# Residue swaps in a nanobody against a Streptomyces RelE/ParE family toxin

The target is a RelE/ParE family toxin from a type II toxin-antitoxin system of Streptomyces.

Target sequence: MSDLDWSWEYEPDEAHVTTGLAVSVIAEAEQVLADLVELAAMGVDPTTTGRGPADGGVRRIDLPSGGWMYVLPIPRRRTLYVTAVMPPFHLL

Starting nanobody, numbered sequentially along the chain: QLQLVESGGGLVQAGGSMRLSCAASRNIVNLAMGWHRQAPGKQRELVAKIGRHLTFYADSVKGRFTISRDNTKNTVYLQMNSLKVEDTAVYYCAAYDSPTKKEYWGQGTQVTVSS

Structure prediction before any mutation:
């Protein structure tokens, strides 16, 4: 399982998650998602990244600019589902 | 076609510090980079990885080792502090190119920590 490619996608879709966000916040989130996918390909378990329940579930992943995102890794599908992206407070 | 060259290894007393460098032959800005190590008689293990924004550390080195990158020099560093005898190993630089799914490895550099 860990040697298989992971991917990421917005849930339910890009518009629901990204509408109203600055382009810079979206770009930063997508760069962090690319990092997560690449780390998974190198053997880092995505279900243990960020903050969240020890046995799985939704993870909070901080963004460098001060925002954060909520990501649900589903190992069976080898997919990171991005359910929300939150900009830093000074960009709200 | 990516070459990685490690440097900076050697002999150090326990409690000491050492910085490893990994020079890459081309731009590394979009590569996942990292360090693995292999002690005698043991399997190679991940030490640290660095992406564009995220870092990862093995539990055995957290708080003591820091990975960093300088994209203008195509170089990744491992700063190792508070070294222990159990950190003795050959340290390998590695890179992962996600579009091609290819892994690249350096030749390794020996780190020996004496008591």
């Amino acid at each position: 399982m860990s040697d298989l490619d992971w991917s990421w996608e917005y849930e339910p879709d890009e518009a629901h998650v990204t509408t109203g966000l600055a382009v810079s916040v979206i770009a930063e989130a997508e760069q962090v998602l690319a990092d997560l996918v690449e780390l998974a390909a190198m053997g880092v378990d995505p279900t243990t990244t960020g903050r969240g329940p020890a046995d799985g579930g939704v993870r909070r992943i901080d963004l460098p600019s001060g925002g954060w995102m909520y990501v649900l890794p589903i190992p069976r599908r080898r997919t990171l589902y991005v359910t929300a992206v939150m900009p830093p407070f000074h960009l709200l | 076609q990516l070459q990685l060259v490690e440097s900076g290894g050697g002999l150090v007393q326990a409690g000491g510090s050492m910085r490893l460098s990994c020079a890459a032959s081309r731009n590394i800005v979009n590569l996942a980079m990292g360090w693995h190590r292999q002690a005698p008689g043991k399997q190679r293990e991940l030490v640290a990885k660095i992406g564009r924004h995220l870092t990862f550390y093995a539990d055995s080195v957290k708080g003591r080792f820091t990975i960093s990158r300088d994209n203008t020099k195509n170089t990744v560093y491992l700063q190792m502090n508070s070294l222990k005898v159990e950190d003795t190993a050959v340290y390998y630089c590695a890179a992962y190119d996600s579009p091609t799914k290819k892994e690249y490895w350096g030749q390794g550099t020996q780190v020996t920590v004496s008591s």

Every structure and binding outcome described here is predicted by computation, not measured.

## R52Q

Arg52, in the binder's CDR2 loop, lies against target Gln31 and Asp35, forms salt bridges with Asp35 and Glu38, and makes a backbone hydrogen bond to Asp35. Swapping it for glutamine is expected to hurt greatly, so the starting design remains the baseline. The variant has no reliable modelled placement, possibly because a neutral amide cannot replace the charge pairing.

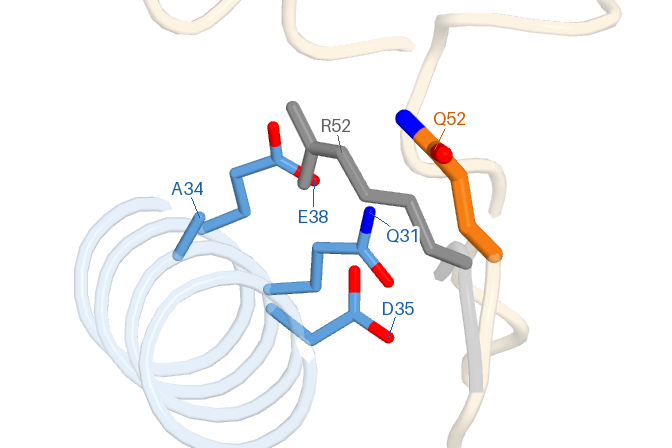
R52Q, with the old side chain in gray, the new one in orange and target Gln31, Ala34, Asp35 and Glu38 in blue. Only one of the repeated predictions is pictured each time, with dashes for its possible hydrogen bonds; only those that persist from model to model count as bonds in the text.

## R52Y and Y96L

This variant puts tyrosine in place of the salt-bridging Arg52 and leucine in place of CDR3 Tyr96, which rests on target Ala41 and Met42. The pair is expected to hurt and is dropped. The binder's position becomes uncertain. Lost charge or lost aromatic surface could be responsible.

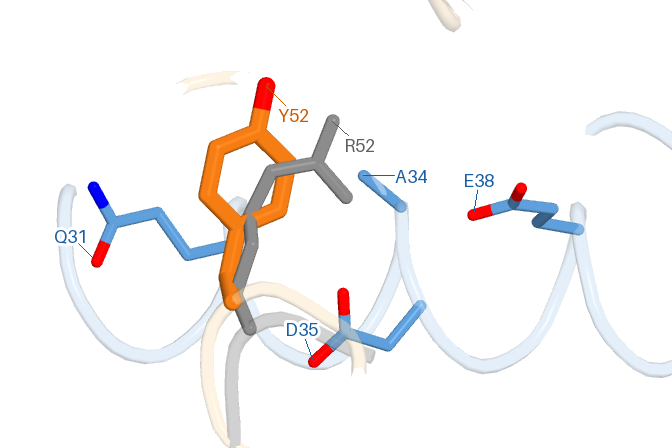
R52Y beside target Gln31, Ala34, Asp35 and Glu38.

## S98N

Ser98 in CDR3 contacts target Glu38 and hydrogen-bonds to it. Asparagine here is expected to help, and the variant becomes the baseline. Asn98 keeps the contact without the hydrogen bond, while binder Lys49 now reaches target Val44. A small shift in seating may explain the gain.

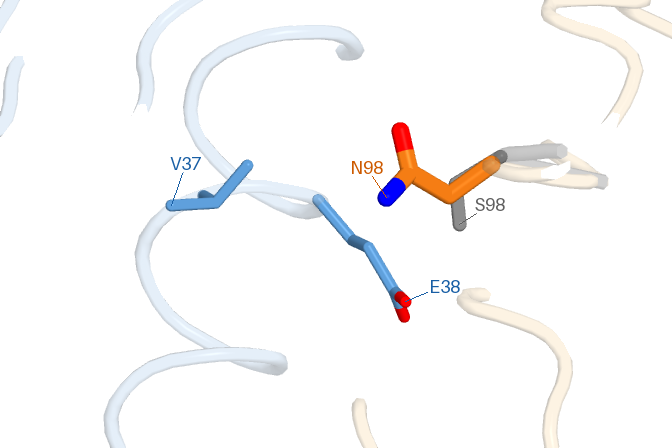
S98N beside target Val37 and Glu38.

## R52K

Lysine keeps the positive charge of Arg52, which pairs with target Asp35 and Glu38 in the baseline. The swap is expected to hurt severely, and arginine stays. No dependable complex emerges. Charge alone seems insufficient in this baseline, where arginine's broad guanidinium group may be what bridges both carboxylates.

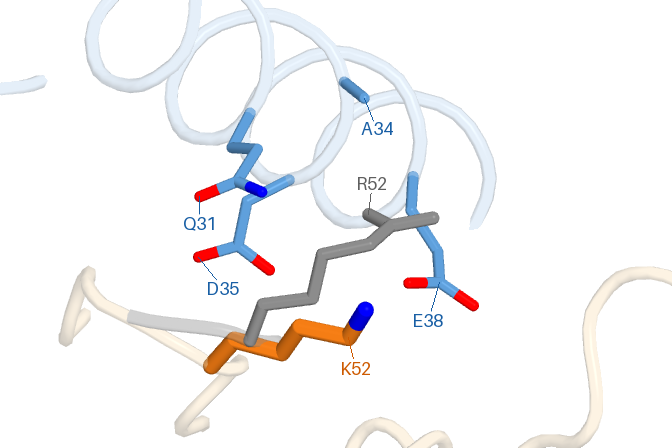
R52K beside target Gln31, Ala34, Asp35 and Glu38.

## N98V

Binder Asn98, which lies against target Glu38, becomes valine. This is expected to hurt badly, so Asn98 is retained. The variant cannot be placed with confidence; a branched, nonpolar side chain may be a poor neighbour for the carboxylate or may distort the loop.

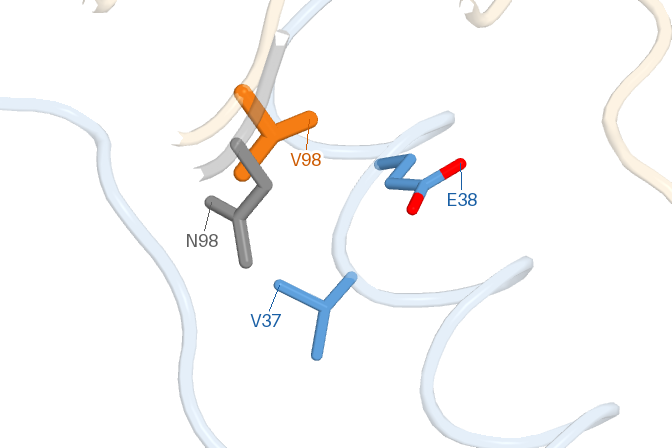
N98V beside target Val37 and Glu38.

## H53I and Y96H

Isoleucine replaces CDR2 His53, which touches target Gln31, Val32 and Pro64, hydrogen-bonds to Gln31 and has a backbone hydrogen bond to Asp35. Histidine replaces binder Tyr96, now against target Glu38, Ala41 and Met42. Together the swaps are expected to hurt greatly, and neither is kept. The interface is left unresolved, and the damage cannot be assigned to either position.

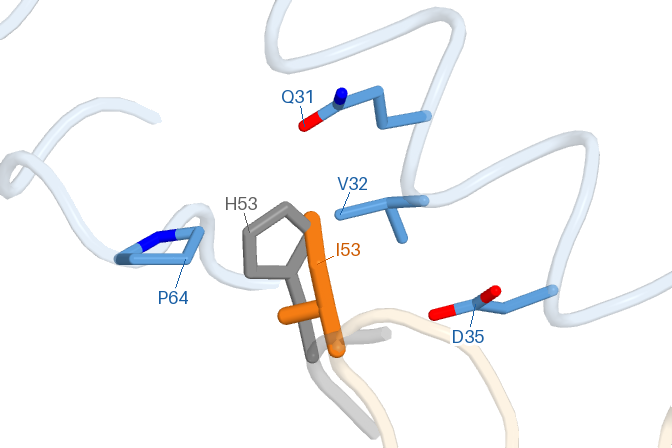
H53I beside target Gln31, Val32, Asp35 and Pro64.

## N30S

Asn30 in CDR1 only grazes target Glu38. Shortening it to serine is expected to hurt, leaving the baseline unchanged. Ser30 makes the same marginal contact, so the interface offers no explanation.

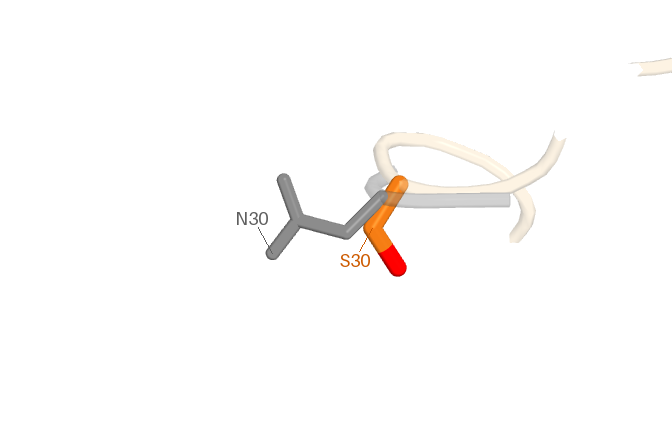
N30S, with no target residue near enough to be drawn.

## H53S and L54R

Serine replaces binder His53, which sits against target Gln31, Val32 and Pro64. Arginine replaces its neighbour Leu54, which contacts target Val32, Asp35 and Leu36 and makes a backbone hydrogen bond to Asp35. The combination is expected to hurt severely and is discarded. No trustworthy binding geometry results. A charge beside nonpolar Val32 and Leu36 is a plausible cause, though the smaller serine may also give up packing.

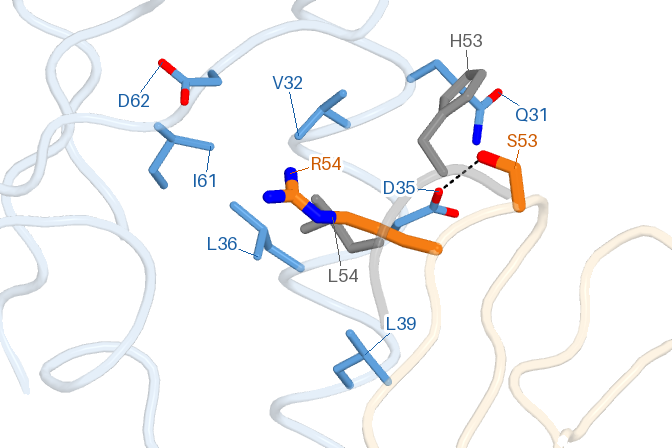
L54R and H53S beside target Gln31, Val32, Asp35, Leu36, Leu39, Ile61 and Asp62.

## G51A and H53L

CDR2 Gly51, in faint contact with target Asp35 and Leu39, becomes alanine. Binder His53, hydrogen-bonded to target Gln31 and touching Val32 and Pro64, becomes leucine. These swaps are expected to help, and both enter the baseline.

Ala51 now sits against Asp35 and Leu39. Leu53 loses the hydrogen bond to Gln31 but keeps histidine's packing partners and the backbone bond to Asp35. Elsewhere, binder Ala32, Lys49 and Arg52 lose packing against target Glu38, Val44 and Asp35, respectively. The added methyl may fill a gap, and leucine may suit nonpolar Val32 and Pro64, but neither swap is tested alone.

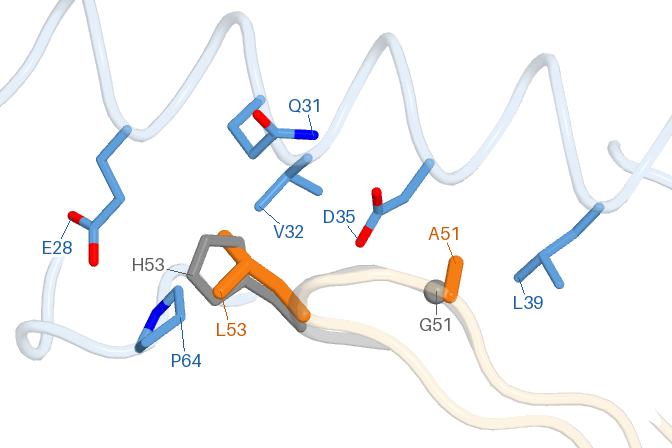
H53L and G51A beside target Glu28, Gln31, Val32, Asp35, Leu39 and Pro64.

## L53K and L54K

Binder Leu53 covers target Gln31, Val32 and Pro64, while Leu54 covers Val32, Asp35, Leu36 and Leu39. Turning both into lysine is expected to hurt greatly, so the leucines remain. The variant finds no convincing position. Despite the nearby Asp35, this largely nonpolar patch probably cannot repay the cost of stripping water from charged groups.

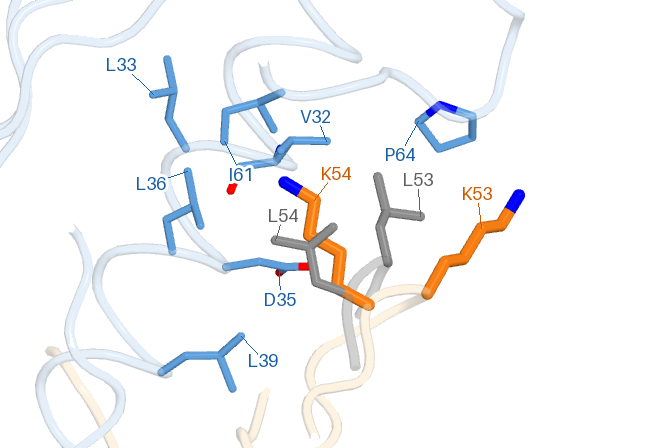
L54K and L53K, overlaid on the earlier design's pose, beside target Val32, Leu33, Asp35, Leu36, Leu39, Ile61 and Pro64.

## M33V

Met33 in CDR1 just brushes target Met42. Valine in its place is expected to hurt badly and is not adopted. Val33 brushes the same residue, so the contacts do not account for the loss. An effect on the nanobody's own packing is possible.

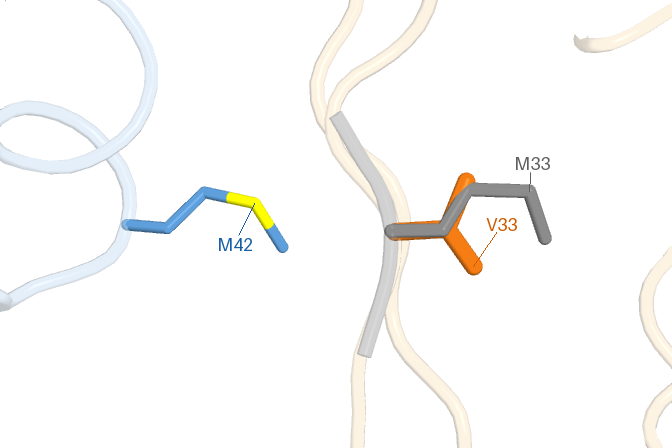
M33V beside target Met42.

## F56Y

Phe56 in CDR2 rests on target Val44, and tyrosine adds a hydroxyl to its ring. The swap is expected to make little difference, and the baseline keeps phenylalanine. Tyr56 also rests on Val44, suggesting that the shared ring supplies the contact.

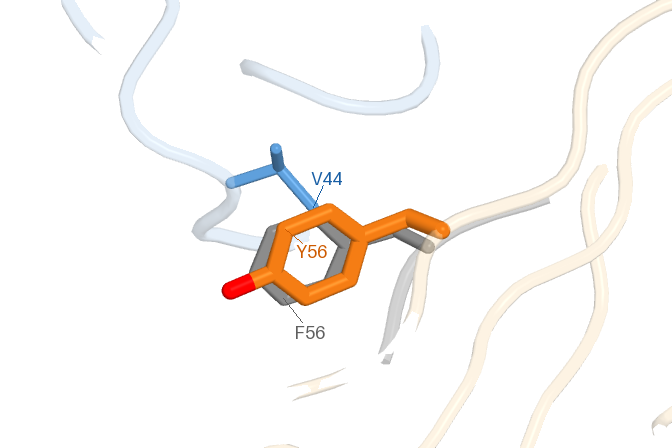
F56Y beside target Val44.

## L53N and N98K

Asparagine replaces binder Leu53, against target Gln31, Val32 and Pro64, and lysine replaces binder Asn98, against target Glu38. The variant is expected to hurt binding severely and is set aside. Its placement is unreliable, even though lysine could in principle pair with Glu38. Lost nonpolar packing at 53 or excess length at 98 could be the cause.

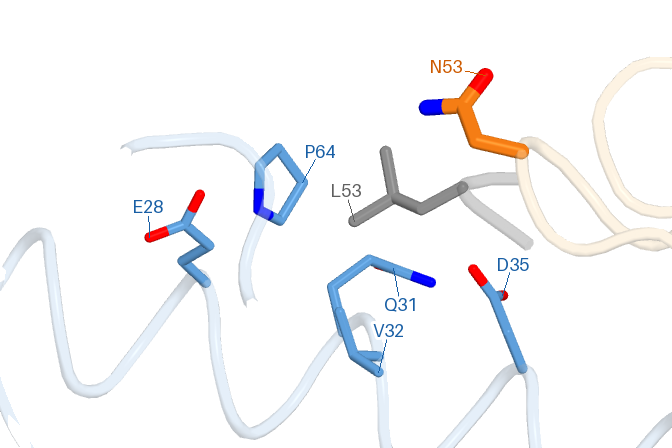
L53N beside target Glu28, Gln31, Val32, Asp35 and Pro64.

## E103H

Glu103 in CDR3 makes only glancing contact with target Ala41. A histidine here is expected to help and is carried forward. His103 lightly touches Ala41 and Met42, too small a change to explain the result. Removing a negative charge may ease repulsion from a target surface bearing Asp5, Asp35 and Glu38.

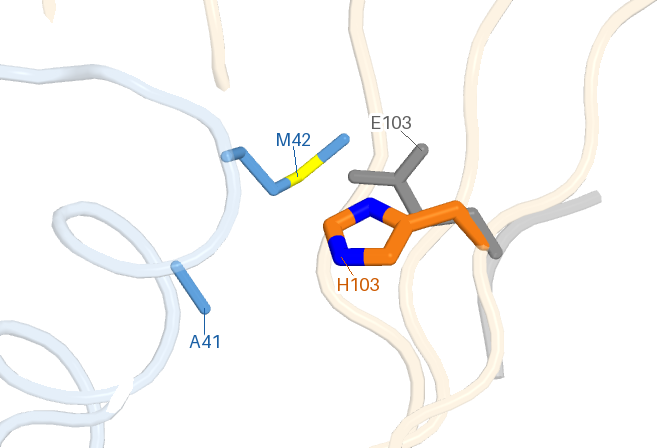
E103H beside target Ala41 and Met42.

## R52K on the updated baseline

Binder Arg52 now contacts target Gln31 and keeps its backbone hydrogen bond to Asp35, without the earlier salt bridges. Lysine is expected to neither help nor hurt appreciably, and the baseline stands. Lys52 makes the same contacts. The contrast with the earlier R52K suggests that arginine's shape matters mainly while it bridges Asp35 and Glu38.

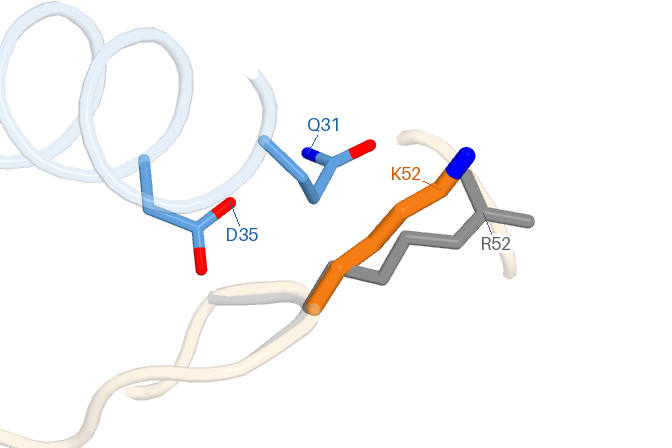
R52K beside target Gln31 and Asp35.

## K49F

Lys49 in CDR2 lies along target Leu39 and Met42. With phenylalanine, binding is expected to stay about the same, so lysine is kept. Phe49 holds both contacts and adds Glu38. Binder Ala32 gains target Glu38, binder Leu53 gains Glu28, and binder Leu46 trades Gly43 for Met42. Meanwhile binder Ala51 and Leu54 lose target Leu39 and Val32, respectively. The gains and losses may cancel.

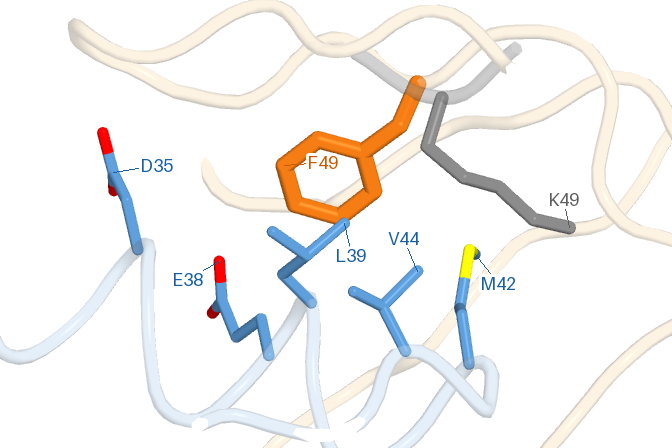
K49F beside target Asp35, Glu38, Leu39, Met42 and Val44.

## The design with G51A, H53L, S98N and E103H

The best design carries these four swaps and is predicted to bind far better than the starting nanobody.

Final sequence: QLQLVESGGGLVQAGGSMRLSCAASRNIVNLAMGWHRQAPGKQRELVAKIARLLTFYADSVKGRFTISRDNTKNTVYLQMNSLKVEDTAVYYCAAYDNPTKKHYWGQGTQVTVSS

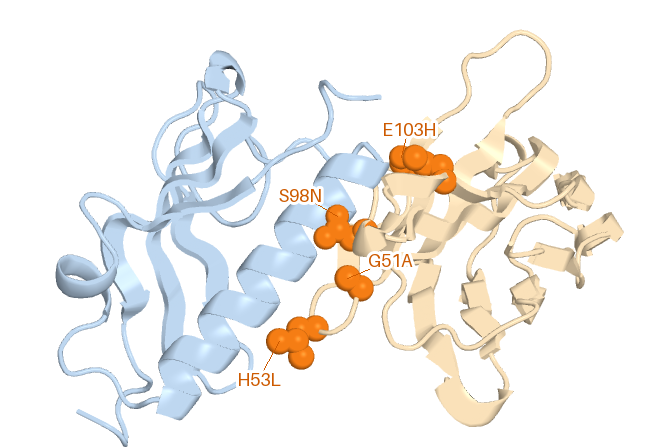
The whole final complex, with the target in pale blue, the binder in pale orange and side chains that differ from the start as orange spheres.

## What this target wants from a binder

The predictions favor a CDR2 laid along the target's helical surface from Gln31 to Met42, with binder positions 52, 53 and 54 making backbone hydrogen bonds to Asp35. Alanine at 51 and leucines at 53 and 54 together cover target Val32, Leu36, Leu39 and Pro64. Arginine is the safest choice at 52, with lysine tolerated only in the later baseline that lacks its salt bridges. Position 49 accepts lysine or phenylalanine against target Leu39 and Met42. Position 56 accepts phenylalanine or tyrosine against Val44, which framework Leu46 also touches.

In CDR3, the favored design has Tyr96 over target Glu38, Ala41 and Met42, Asn98 against Glu38, Lys101 paired with Asp5, and histidine rather than glutamate at 103.

The predictions disfavor glutamine at 52 and valine at 98. They also argue against positive charges at 53 and 54, small polar residues at 53 and replacing Tyr96, although that evidence comes only from paired swaps. Finally, they favor keeping binder Asn30 and Met33, where swaps are expected to hurt even though both residues scarcely reach the target.